The starting design was an antibody Fv that sat across strands, helices and loops of its target, 7,8-dihydroneopterin aldolase from a Latescibacteria bacterium, with VH supplying most of the interface. Nothing here was measured: the structures and outcomes all came from computational prediction.

Target sequence: MENSPPLGAFSLTGEPRTDIFGVMTGVLRISRLRFYGYHGILPEEREEGQPFEVDLELSWDMSGAVDSDRLEDTVDYRKVVERVRDAVTSPPVELLEHLAGRILGGLREAFPELTGIVVRARKPEPPIPGVMGGVEVELRWP

Starting design: VH: QVQLVQSGAEVKKPGASVKVSCKAFGYTFKRIRIHWVRQAPGQGLEWVGWIFVGGSYTNYAQKFQGRVTMTRDTSISTAYMELSRLRSDDTAVYYCARIAGYPNGRNIWGQGTMVTVSS VL: DIQMTQSPSSVSASVGDRVTIACRASESVKDWLNWYQQRPGKAPQLLIYAASNLHSGVPSRFSGSGSGTDFTLTINSLQPEDFATYYCQQGYYDPPTFGGGTKLEIK

Here is the predicted structure of the unmutated complex.
């Protein structure tokens, strides 16, 4: 098809249409967020704690931010990081799946513009004999 | 018994650095955090930061970010706190401590290290 | 960070008195609350852990109570050796935070 302006590039009032790009879904990746927490079922996990790591992949229509270059038109990843920190450093839970679900659910509530979320939560060095490479749970929405 | 033993008192000039050591005795120096807490003369307890000795993870109070470095040497069961660009208001007793997350009655404190910063 | 508010900041009492010290957290810390006694020139020493459990060797005249946001340290039948400053400390949230301290003076 030709690159000429599409039919209807102007309204009946003669003003340019400003929405000609449509939806532009992008992915923001935040990797290896590291916080200390007490999640787990083992006494050592609750008493001494351990480091946790979190990866995120967040999807949404980024066309507004791409066009405007304004912070209010994007998902502020500083606020995303704060929510992960709060989840990992707040009241301990027993299951890594539950921690990952708390993170995912919190991000859905706080950023309703998101259309996709991947959360990977991991214990890099759990106090479990024989576990050399850590333990990780990945949750996806949708 | 279980003990944390700290290095001796230090007198420093403004702008210098100080490195305080904290050696653990009778204690498994693996999967724990060592906290550093200071107390200025006549004042309360102020948290400086912690180091997780198992993997070099640290957390510093915002007030000290950029001026404090915490390290450890697991071969000699010793944690270190280094504070740079000292000011007179850094004059305090510096404690290392093991503080459990869920309380278990095994919190212990070093004897404290007096750091005096005088111009 | 979780704010820990102690009251009173100082108290003067006689031997044999009952003294009560309050500690309030800005958010629930459940029972993750320690009390320390600090004598002049010494490091803090654990007195009570998990809000109400006496540390080994602590006299039974000391007791702790509370959970959530409101905690109390009580000294029944105050003794001359109880002259010290007392601190509460929460460990539920990182970083741990301390109350401002209560200086107990014996008359």
């Amino acid at each position: 098809m030709e690159n000429s302006p599409p039919l209807g590039a102007f309204s009946l009032t003669g003003e340019p249409r400003t929405d000609i790009f449509g939806v532009m879904t992008g992915v923001l990746r935040i990797s290896r967020l590291r916080f200390y927490g007490y999640h787990g079922i083992l006494p050592e996990e609750r008493e001494e704690g351990q480091p946790f790591e979190v990866d995120l992949e967040l999807s949404w229509d980024m066309s507004g931010a791409v066009d405007s270059d304004r912070l209010e038109d994007t998902v502020d990843y500083r606020k995303v990081v704060e929510r992960v920190r709060d989840a990992v450093t707040s009241p301990p839970v027993e299951l890594l799946e539950h921690l990952a679900g708390r993170i995912l659910g919190g991000l859905r509530e706080a950023f309703p513009e998101l259309t996709g979320i991947v959360v990977r939560a991991r214990k890099p060095e759990p106090p479990i004999p024989g576990v050399m490479g850590g333990v990780e749970v990945e949750l996806r929405w949708p | 018994q279980v003990q944390l033993v700290q290095s001796g008192a230090e007198v420093k000039k403004p702008g210098a650095s100080v490195k305080v050591s904290c050696k653990a005795f009778g204690y498994t120096f693996k999967r724990i955090r060592i906290h550093w807490v200071r107390q200025a003369p006549g004042q309360g307890l102020e948290w400086v930061g912690w180091i997780f000795v198992g993997g070099s993870y640290t957390n510093y109070a915002q007030k000290f970010q950029g001026r404090v470095t915490m390290t450890r040497d697991t071969s000699i069961s010793t944690a270190y706190m280094e504070l740079s660009r000292l000011r007179s208001d850094d004059t305090a007793v510096y404690y290392c401590a093991r503080i459990a997350g869920y309380p278990n009655g095994r919190n212990i404190w070093g004897q404290g290290t007096m750091v005096t910063v005088s111009s | 960070d979780i704010q820990m508010t102690q009251s009173p900041s100082s108290v003067s009492a006689s031997v044999g008195d009952r003294v009560t010290i309050a500690c309030r957290a800005s958010e629930s810390v459940k029972d993750w609350l320690n009390w320390y006694q600090q004598r002049p020139g010494k490091a803090p020493q654990l007195l009570i852990y998990a809000a109400s459990n006496l540390h080994s060797g602590v006299p039974s005249r000391f007791s702790g109570s509370g959970s959530g946001t409101d905690f109390t340290l009580t000294i029944n039948s105050l003794q001359p050796e109880d002259f010290a400053t007392y601190y509460c400390q929460q460990g539920y949230y990182d970083p741990p935070t301390f109350g401002g301290g209560t200086k107990l003076e014996i008359k």

Numbering runs sequentially along each chain. Binder residues carry VH or VL, and unprefixed residues belong to the target.

VH Arg31, VH Arg98 and VH Arg106 formed salt bridges with an acidic helix, at Glu44, Glu48 and Glu47 respectively. VH Arg33, VH Trp50 and VH Phe52 gathered around Tyr36, VH Tyr57 lay against Arg34 and Pro51, and VL aromatics covered Pro91 and Pro92.

The first candidate, VH Arg31→Asp and Gly101→Lys with VL Trp32→Leu and Tyr92→Ile, was predicted to impair binding. VH Arg31 had paired with Glu44 and hydrogen-bonded to the Glu125 backbone, so an aspartate there would plausibly be repelled. The complex could not be modelled reliably enough to check.

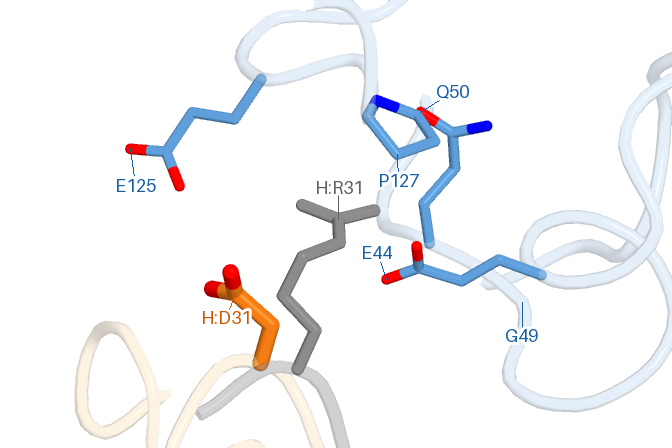
VH Arg31→Asp overlaid on the earlier pose near Glu44 and Glu125, with the old side chain gray, the new one orange and target residues blue. The close-ups each come from a single predicted structure, whose polar contacts are dashed; the text follows the consensus of the predictions, so the two can differ.

VH Tyr57→Ala with VL Tyr92→Gly and Tyr93→Asp made a poorer predicted binder. These rings had rested on Arg34, Pro51, Pro91 and Pro92. No dependable pose emerged, perhaps because aromatic faces suit proline rings and the replacements offered little surface.

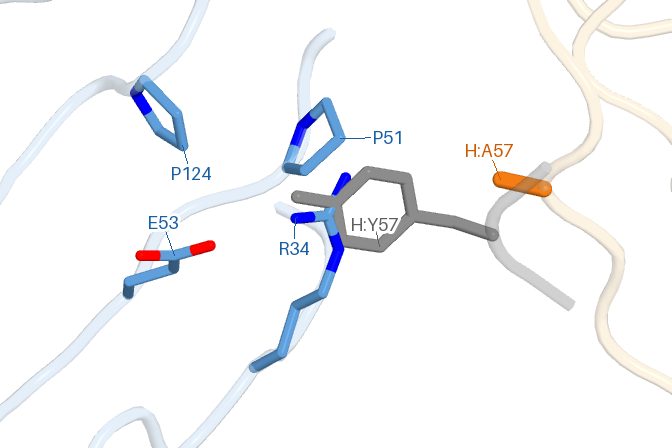
VH Tyr57→Ala beside Arg34 and Pro51.

With VH Arg33→Ser, Phe52→Leu, Tyr102→Arg and Asn104→Pro, predicted affinity fell. The original residues had engaged Tyr36, Tyr38, Pro51, Arg46 and Glu47. Thinner packing around Tyr36 may have contributed, but the new contacts were uncertain.

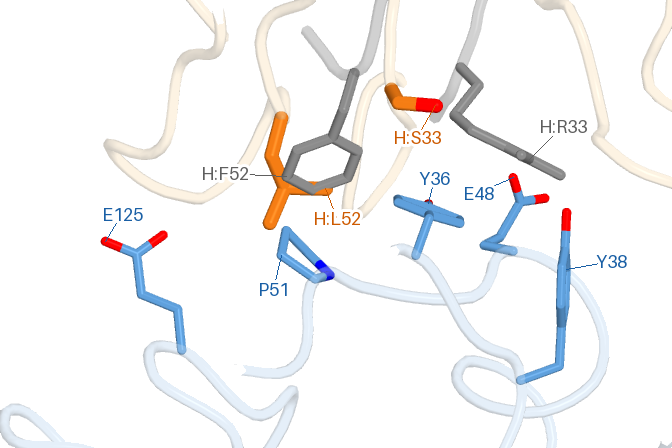
VH Arg33→Ser and Phe52→Leu near Tyr36, Tyr38 and Pro51.

Combining VH Arg31→Tyr and Tyr102→Glu with VL Trp32→Ser and Tyr93→Trp was predicted to be damaging. The model found no convincing placement. Chemically, the candidate removed a positive charge and added a negative one beside the acidic helix, and lost the VL Trp32 ring that had met Pro92.

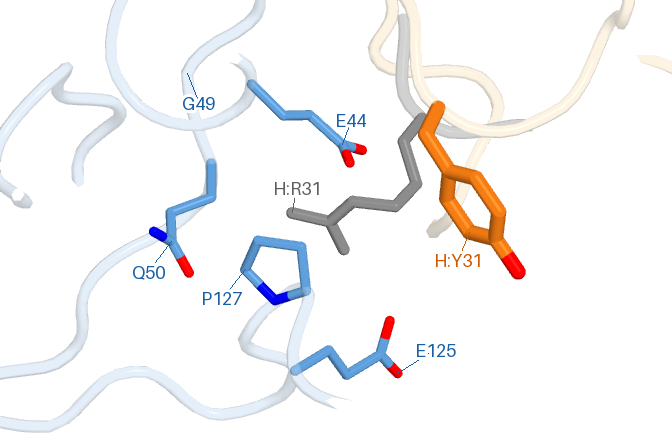
VH Arg31→Tyr laid onto the earlier pose near Glu44 and Pro127.

VH Tyr57→Trp with VH Tyr102→Phe was predicted to be tolerated, and the starting design remained the incumbent. The tryptophan kept the packing against Arg34 and Pro51, whereas the phenylalanine lost a backbone hydrogen bond to Arg46 and merely brushed it and Tyr38. New contacts from VH Tyr27 and VH Ile32 to Glu48 may have compensated.

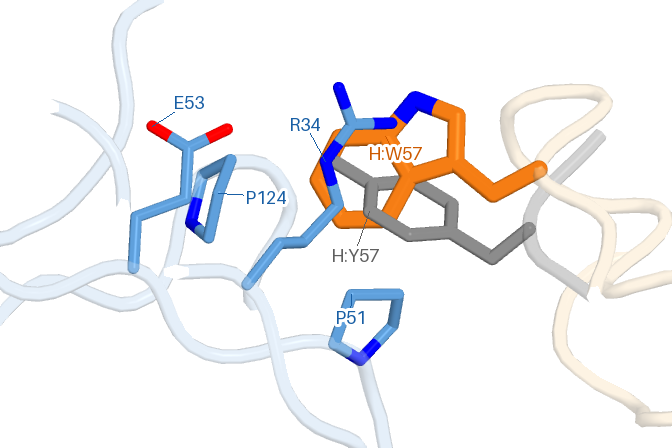
VH Tyr57→Trp beside Arg34 and Pro51.

A candidate carrying VH Arg31→Trp and Gly101→Asn with VL Asp94→Thr was less likely to bind, by the model, and its position was unresolved. Tryptophan could not reproduce the Glu44 salt bridge, and a side chain at VH 101 may have disturbed the glycine's backbone hydrogen bond with Glu47.

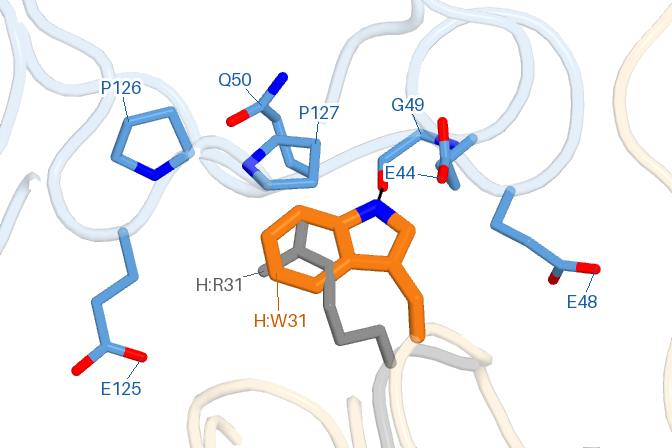
VH Arg31→Trp among Glu44, Gln50 and Glu125.

VH Arg31→Ser, Phe52→Tyr and Arg106→Lys with VL Tyr92→Phe lowered predicted affinity. Most of these were conservative, which cast suspicion on the serine, uncharged and probably too short to span Glu44 and Glu125. Without a trustworthy pose, that remained an inference.

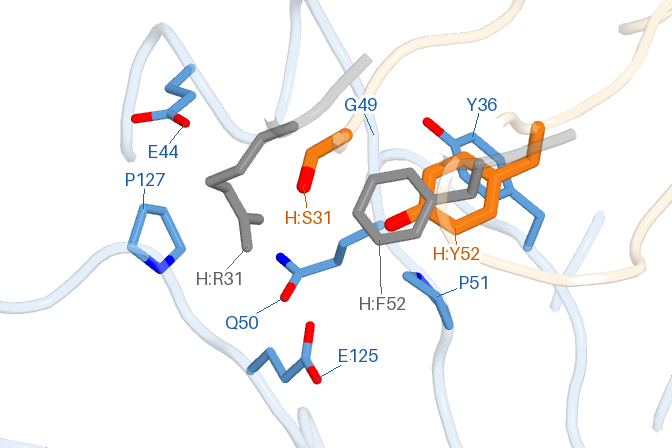
VH Arg31→Ser and Phe52→Tyr near Tyr36, Glu44 and Pro51.

VH Arg31→Leu, Arg33→Lys and Arg106→Trp together were predicted to impair binding and gave no clear pose. Hydrophobic residues replaced the charged partners of Glu44 and Glu47, and lysine may not have preserved the hydrogen bond from VH Arg33 to Tyr38.

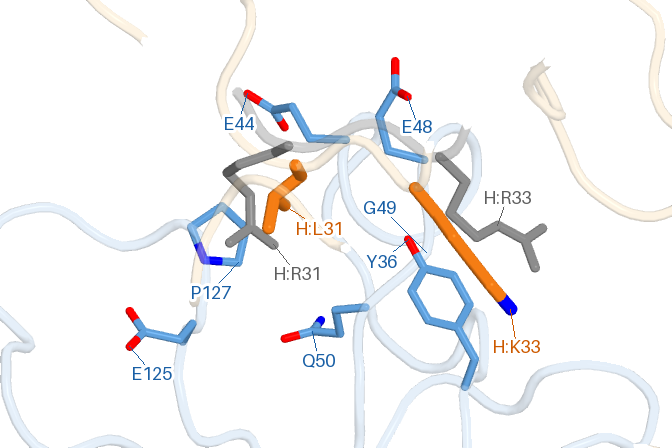
VH Arg31→Leu and Arg33→Lys near Tyr36, Glu44 and Glu48.

VH Ile32→Leu with VH Gly54→Pro gave a far better predicted binder, which became the incumbent. The leucine only grazed Glu48, as the isoleucine had, but the proline settled against Glu125, where glycine had made no lasting contact. It may also have stiffened its loop, though neither substitution was tested alone. VH Arg31 exchanged its Glu44 salt bridge for a hydrogen bond to Gln50, VH Phe52 reached Gln50, and VH Tyr57 reached Pro124. Meanwhile VH Gly101 and VH Tyr102 lost their backbone bonds to Glu47 and Arg46, so the grip appeared to shift away from the helix.

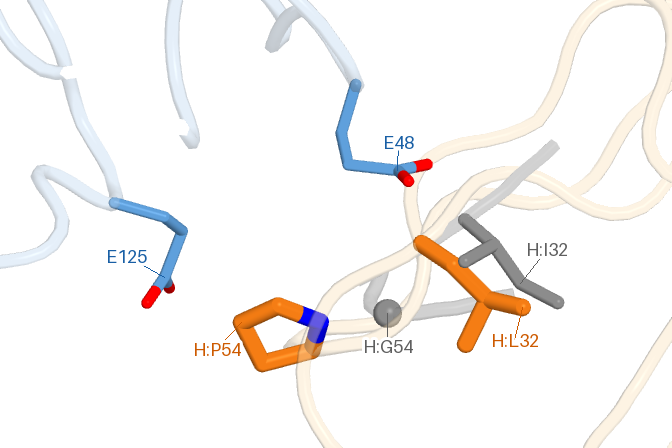
VH Ile32→Leu and Gly54→Pro with Glu48 and Glu125.

On that background, VH Arg31→Thr with VH Tyr57→Trp made predicted affinity fall sharply, leaving no credible pose. The arginine had lain along Glu44, Gln50 and Pro127, hydrogen-bonding to Gln50 and the Glu125 backbone. Since tryptophan had been tolerated earlier, threonine was the likelier cause, although VH Tyr57 now also met Pro124 and Glu125 and may have had less room.

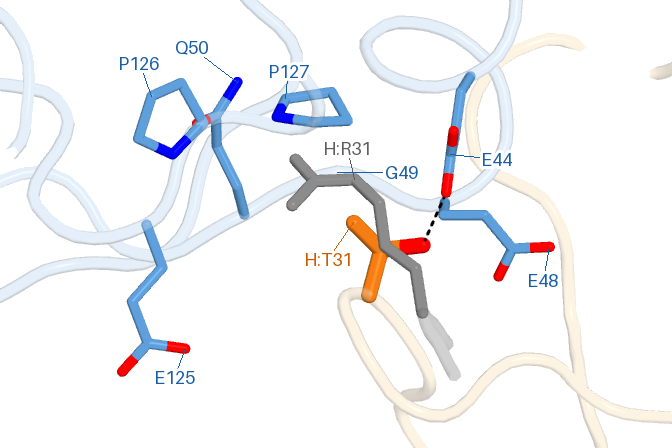
VH Arg31→Thr near Gln50, Glu125 and Pro127.

VH Asn104→Ser and Arg106→Lys with VL Pro95→Thr were predicted to be advantageous and were carried forward. None of these positions had held a steady contact in the incumbent. The lysine restored a salt bridge to Glu47, the serine lightly touched that glutamate, and the threonine made no lasting contact, though neighbouring VL Asp94 gained packing against Phe35. The same lysine had appeared in a poorer candidate, suggesting that its companions or background mattered.

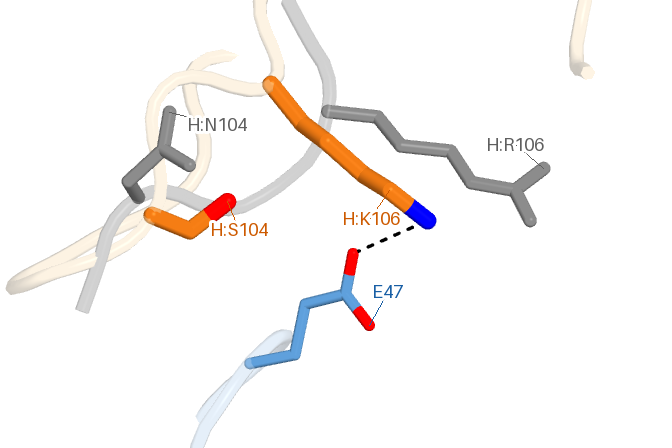
VH Arg106→Lys and Asn104→Ser beside Glu47.

VH Arg33→Gly and Gly55→Tyr with VL Tyr92→Leu and Asp94→Asn produced a much poorer predicted binder that could not be placed with confidence. Glycine removed the side chain that had leaned on Tyr36, while tyrosine may have crowded Glu125. The VL substitutions also put contacts with Thr89, Phe35 and the Tyr36 backbone at risk.

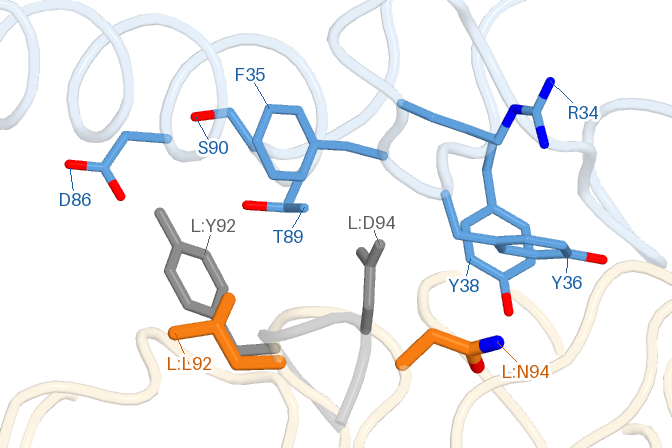
VL Asp94→Asn and Tyr92→Leu near Phe35, Tyr36 and Thr89.

With VH Arg31→His and Gly101→Leu plus VL Tyr93→Trp and Asp94→Phe, the Fv was far less likely to bind, by the model. Its geometry was uncertain, but histidine lacks arginine's reach, and bulky side chains had arrived where VH Gly101 had hydrogen-bonded to Tyr38 and VL Asp94 to the Tyr36 backbone.

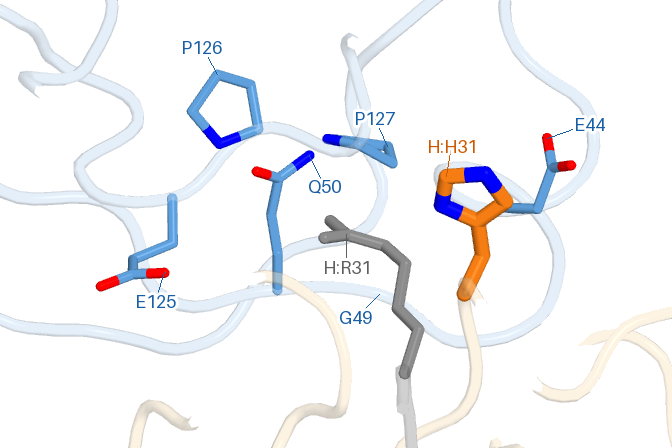
VH Arg31→His near Glu44, Gln50 and Glu125.

VH Arg98→Ile with VL Asp94→Pro was predicted to be severely damaging. Isoleucine could not keep the salt bridge to Glu48, and proline lacked the carboxylate that had presumably bonded to the Tyr36 backbone. With no reliable structure, either loss could have been responsible.

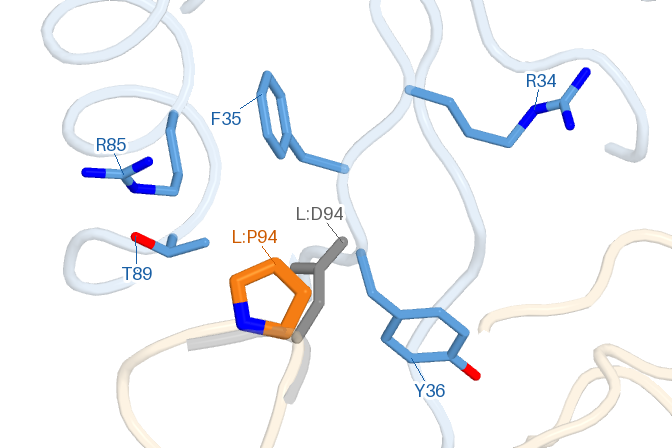
VL Asp94→Pro superimposed on the earlier pose near Phe35 and Tyr36.

Predicted affinity after VH Leu32→Ile, Tyr57→Asp and Ser104→Thr fell steeply. The aspartate formed a salt bridge with Arg34 and still touched Pro51, but lost the tyrosine's packing against Pro124 and Glu125, and VH Pro54 came off Glu125 too. The isoleucine rested on Glu48, and the threonine, like the serine, only skimmed Glu47. A new charge pair apparently could not replace a broad aromatic contact.

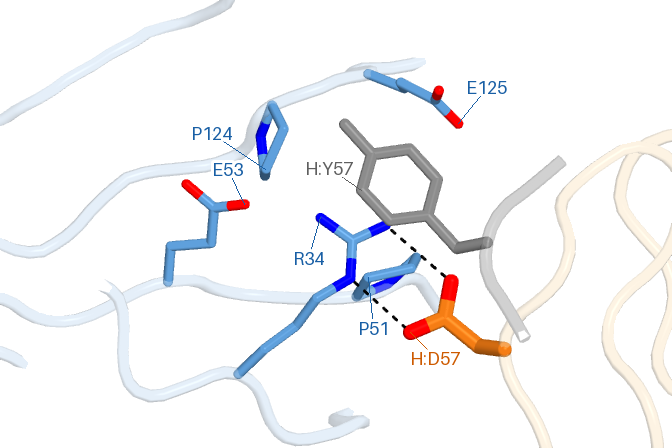
VH Tyr57→Asp among Arg34, Pro51, Pro124 and Glu125.

VH Arg31→Val, Trp50→Phe and Phe52→Asn with VL Trp32→Met were predicted to impair binding greatly, and no settled pose resulted. Besides removing the arginine's hydrogen-bonding group, they shrank or removed rings that had covered Tyr36, Gln50, Pro51 and Tyr38, probably hollowing out the interface.

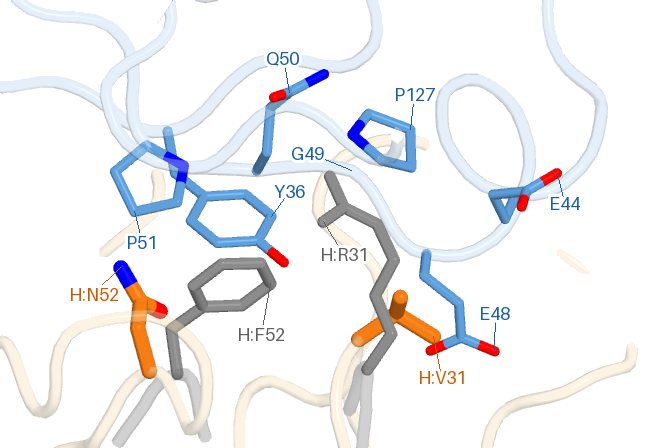
VH Arg31→Val and Phe52→Asn laid onto the earlier pose near Tyr36, Gln50 and Pro51.

VL Trp32→His, Asn53→Lys, Gly91→Asn and Pro96→Tyr raised predicted affinity, giving a new incumbent. The histidine lay against Thr89, whereas the tryptophan had been on Tyr38, and VL Lys30 gained a salt bridge to Asp86. The smaller ring may have let that loop reseat. The other substituted positions made no steady contacts before or after, so their contribution was unexplained.

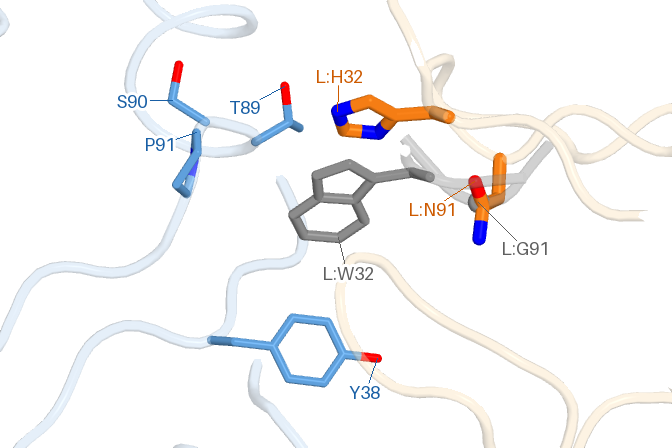
VL Trp32→His and Gly91→Asn near Tyr38, Thr89 and Pro91.

That candidate was the best overall, a far better predicted binder than the start, with an interface modelled at moderate confidence. It carried VH Leu32, Pro54, Ser104 and Lys106, and VL His32, Lys53, Asn91, Thr95 and Tyr96.

Final design: VH: QVQLVQSGAEVKKPGASVKVSCKAFGYTFKRLRIHWVRQAPGQGLEWVGWIFVPGSYTNYAQKFQGRVTMTRDTSISTAYMELSRLRSDDTAVYYCARIAGYPSGKNIWGQGTMVTVSS VL: DIQMTQSPSSVSASVGDRVTIACRASESVKDHLNWYQQRPGKAPQLLIYAASKLHSGVPSRFSGSGSGTDFTLTINSLQPEDFATYYCQQNYYDTYTFGGGTKLEIK

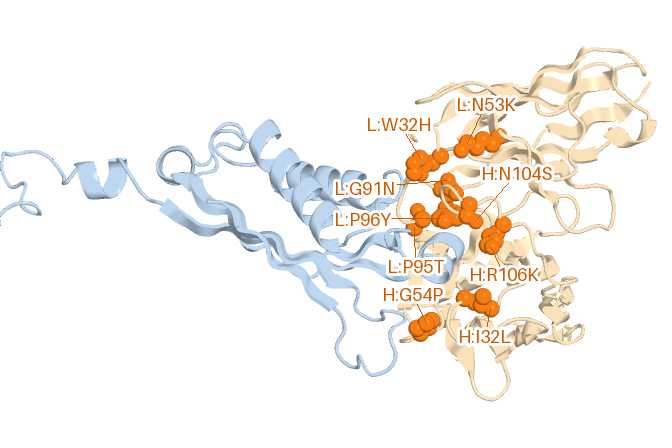
The whole final complex, with the target pale blue, the binder pale orange and side chains that differ from the start as orange spheres.

For this target, the predictions favored an aromatic core, with VH Trp50 and VH Phe52 joining VH Arg33 around Tyr36, and a large ring at VH 57 spanning Arg34, Pro51, Pro124 and Glu125. Beside it they favored VH Pro54 against Glu125, introduced together with VH Leu32. Long basic side chains suited the surrounding sites: VH Arg31 at the Glu125 backbone, VH Arg98 at Glu48 and VL Lys30 at Asp86. In the final model, VH Tyr102 and VH Pro103 covered Pro91 and Pro92, while VL His32, VL Tyr92 and VL Tyr93 met Thr89, Asp86 and Arg85.

The predictions disfavored replacing VH Arg31, stripping rings from the core, putting acidic or hydrophobic residues in place of the glutamates' partners, and disturbing VL Asp94. Every candidate combined several substitutions, so these preferences were clearer for groups of positions than for any single residue.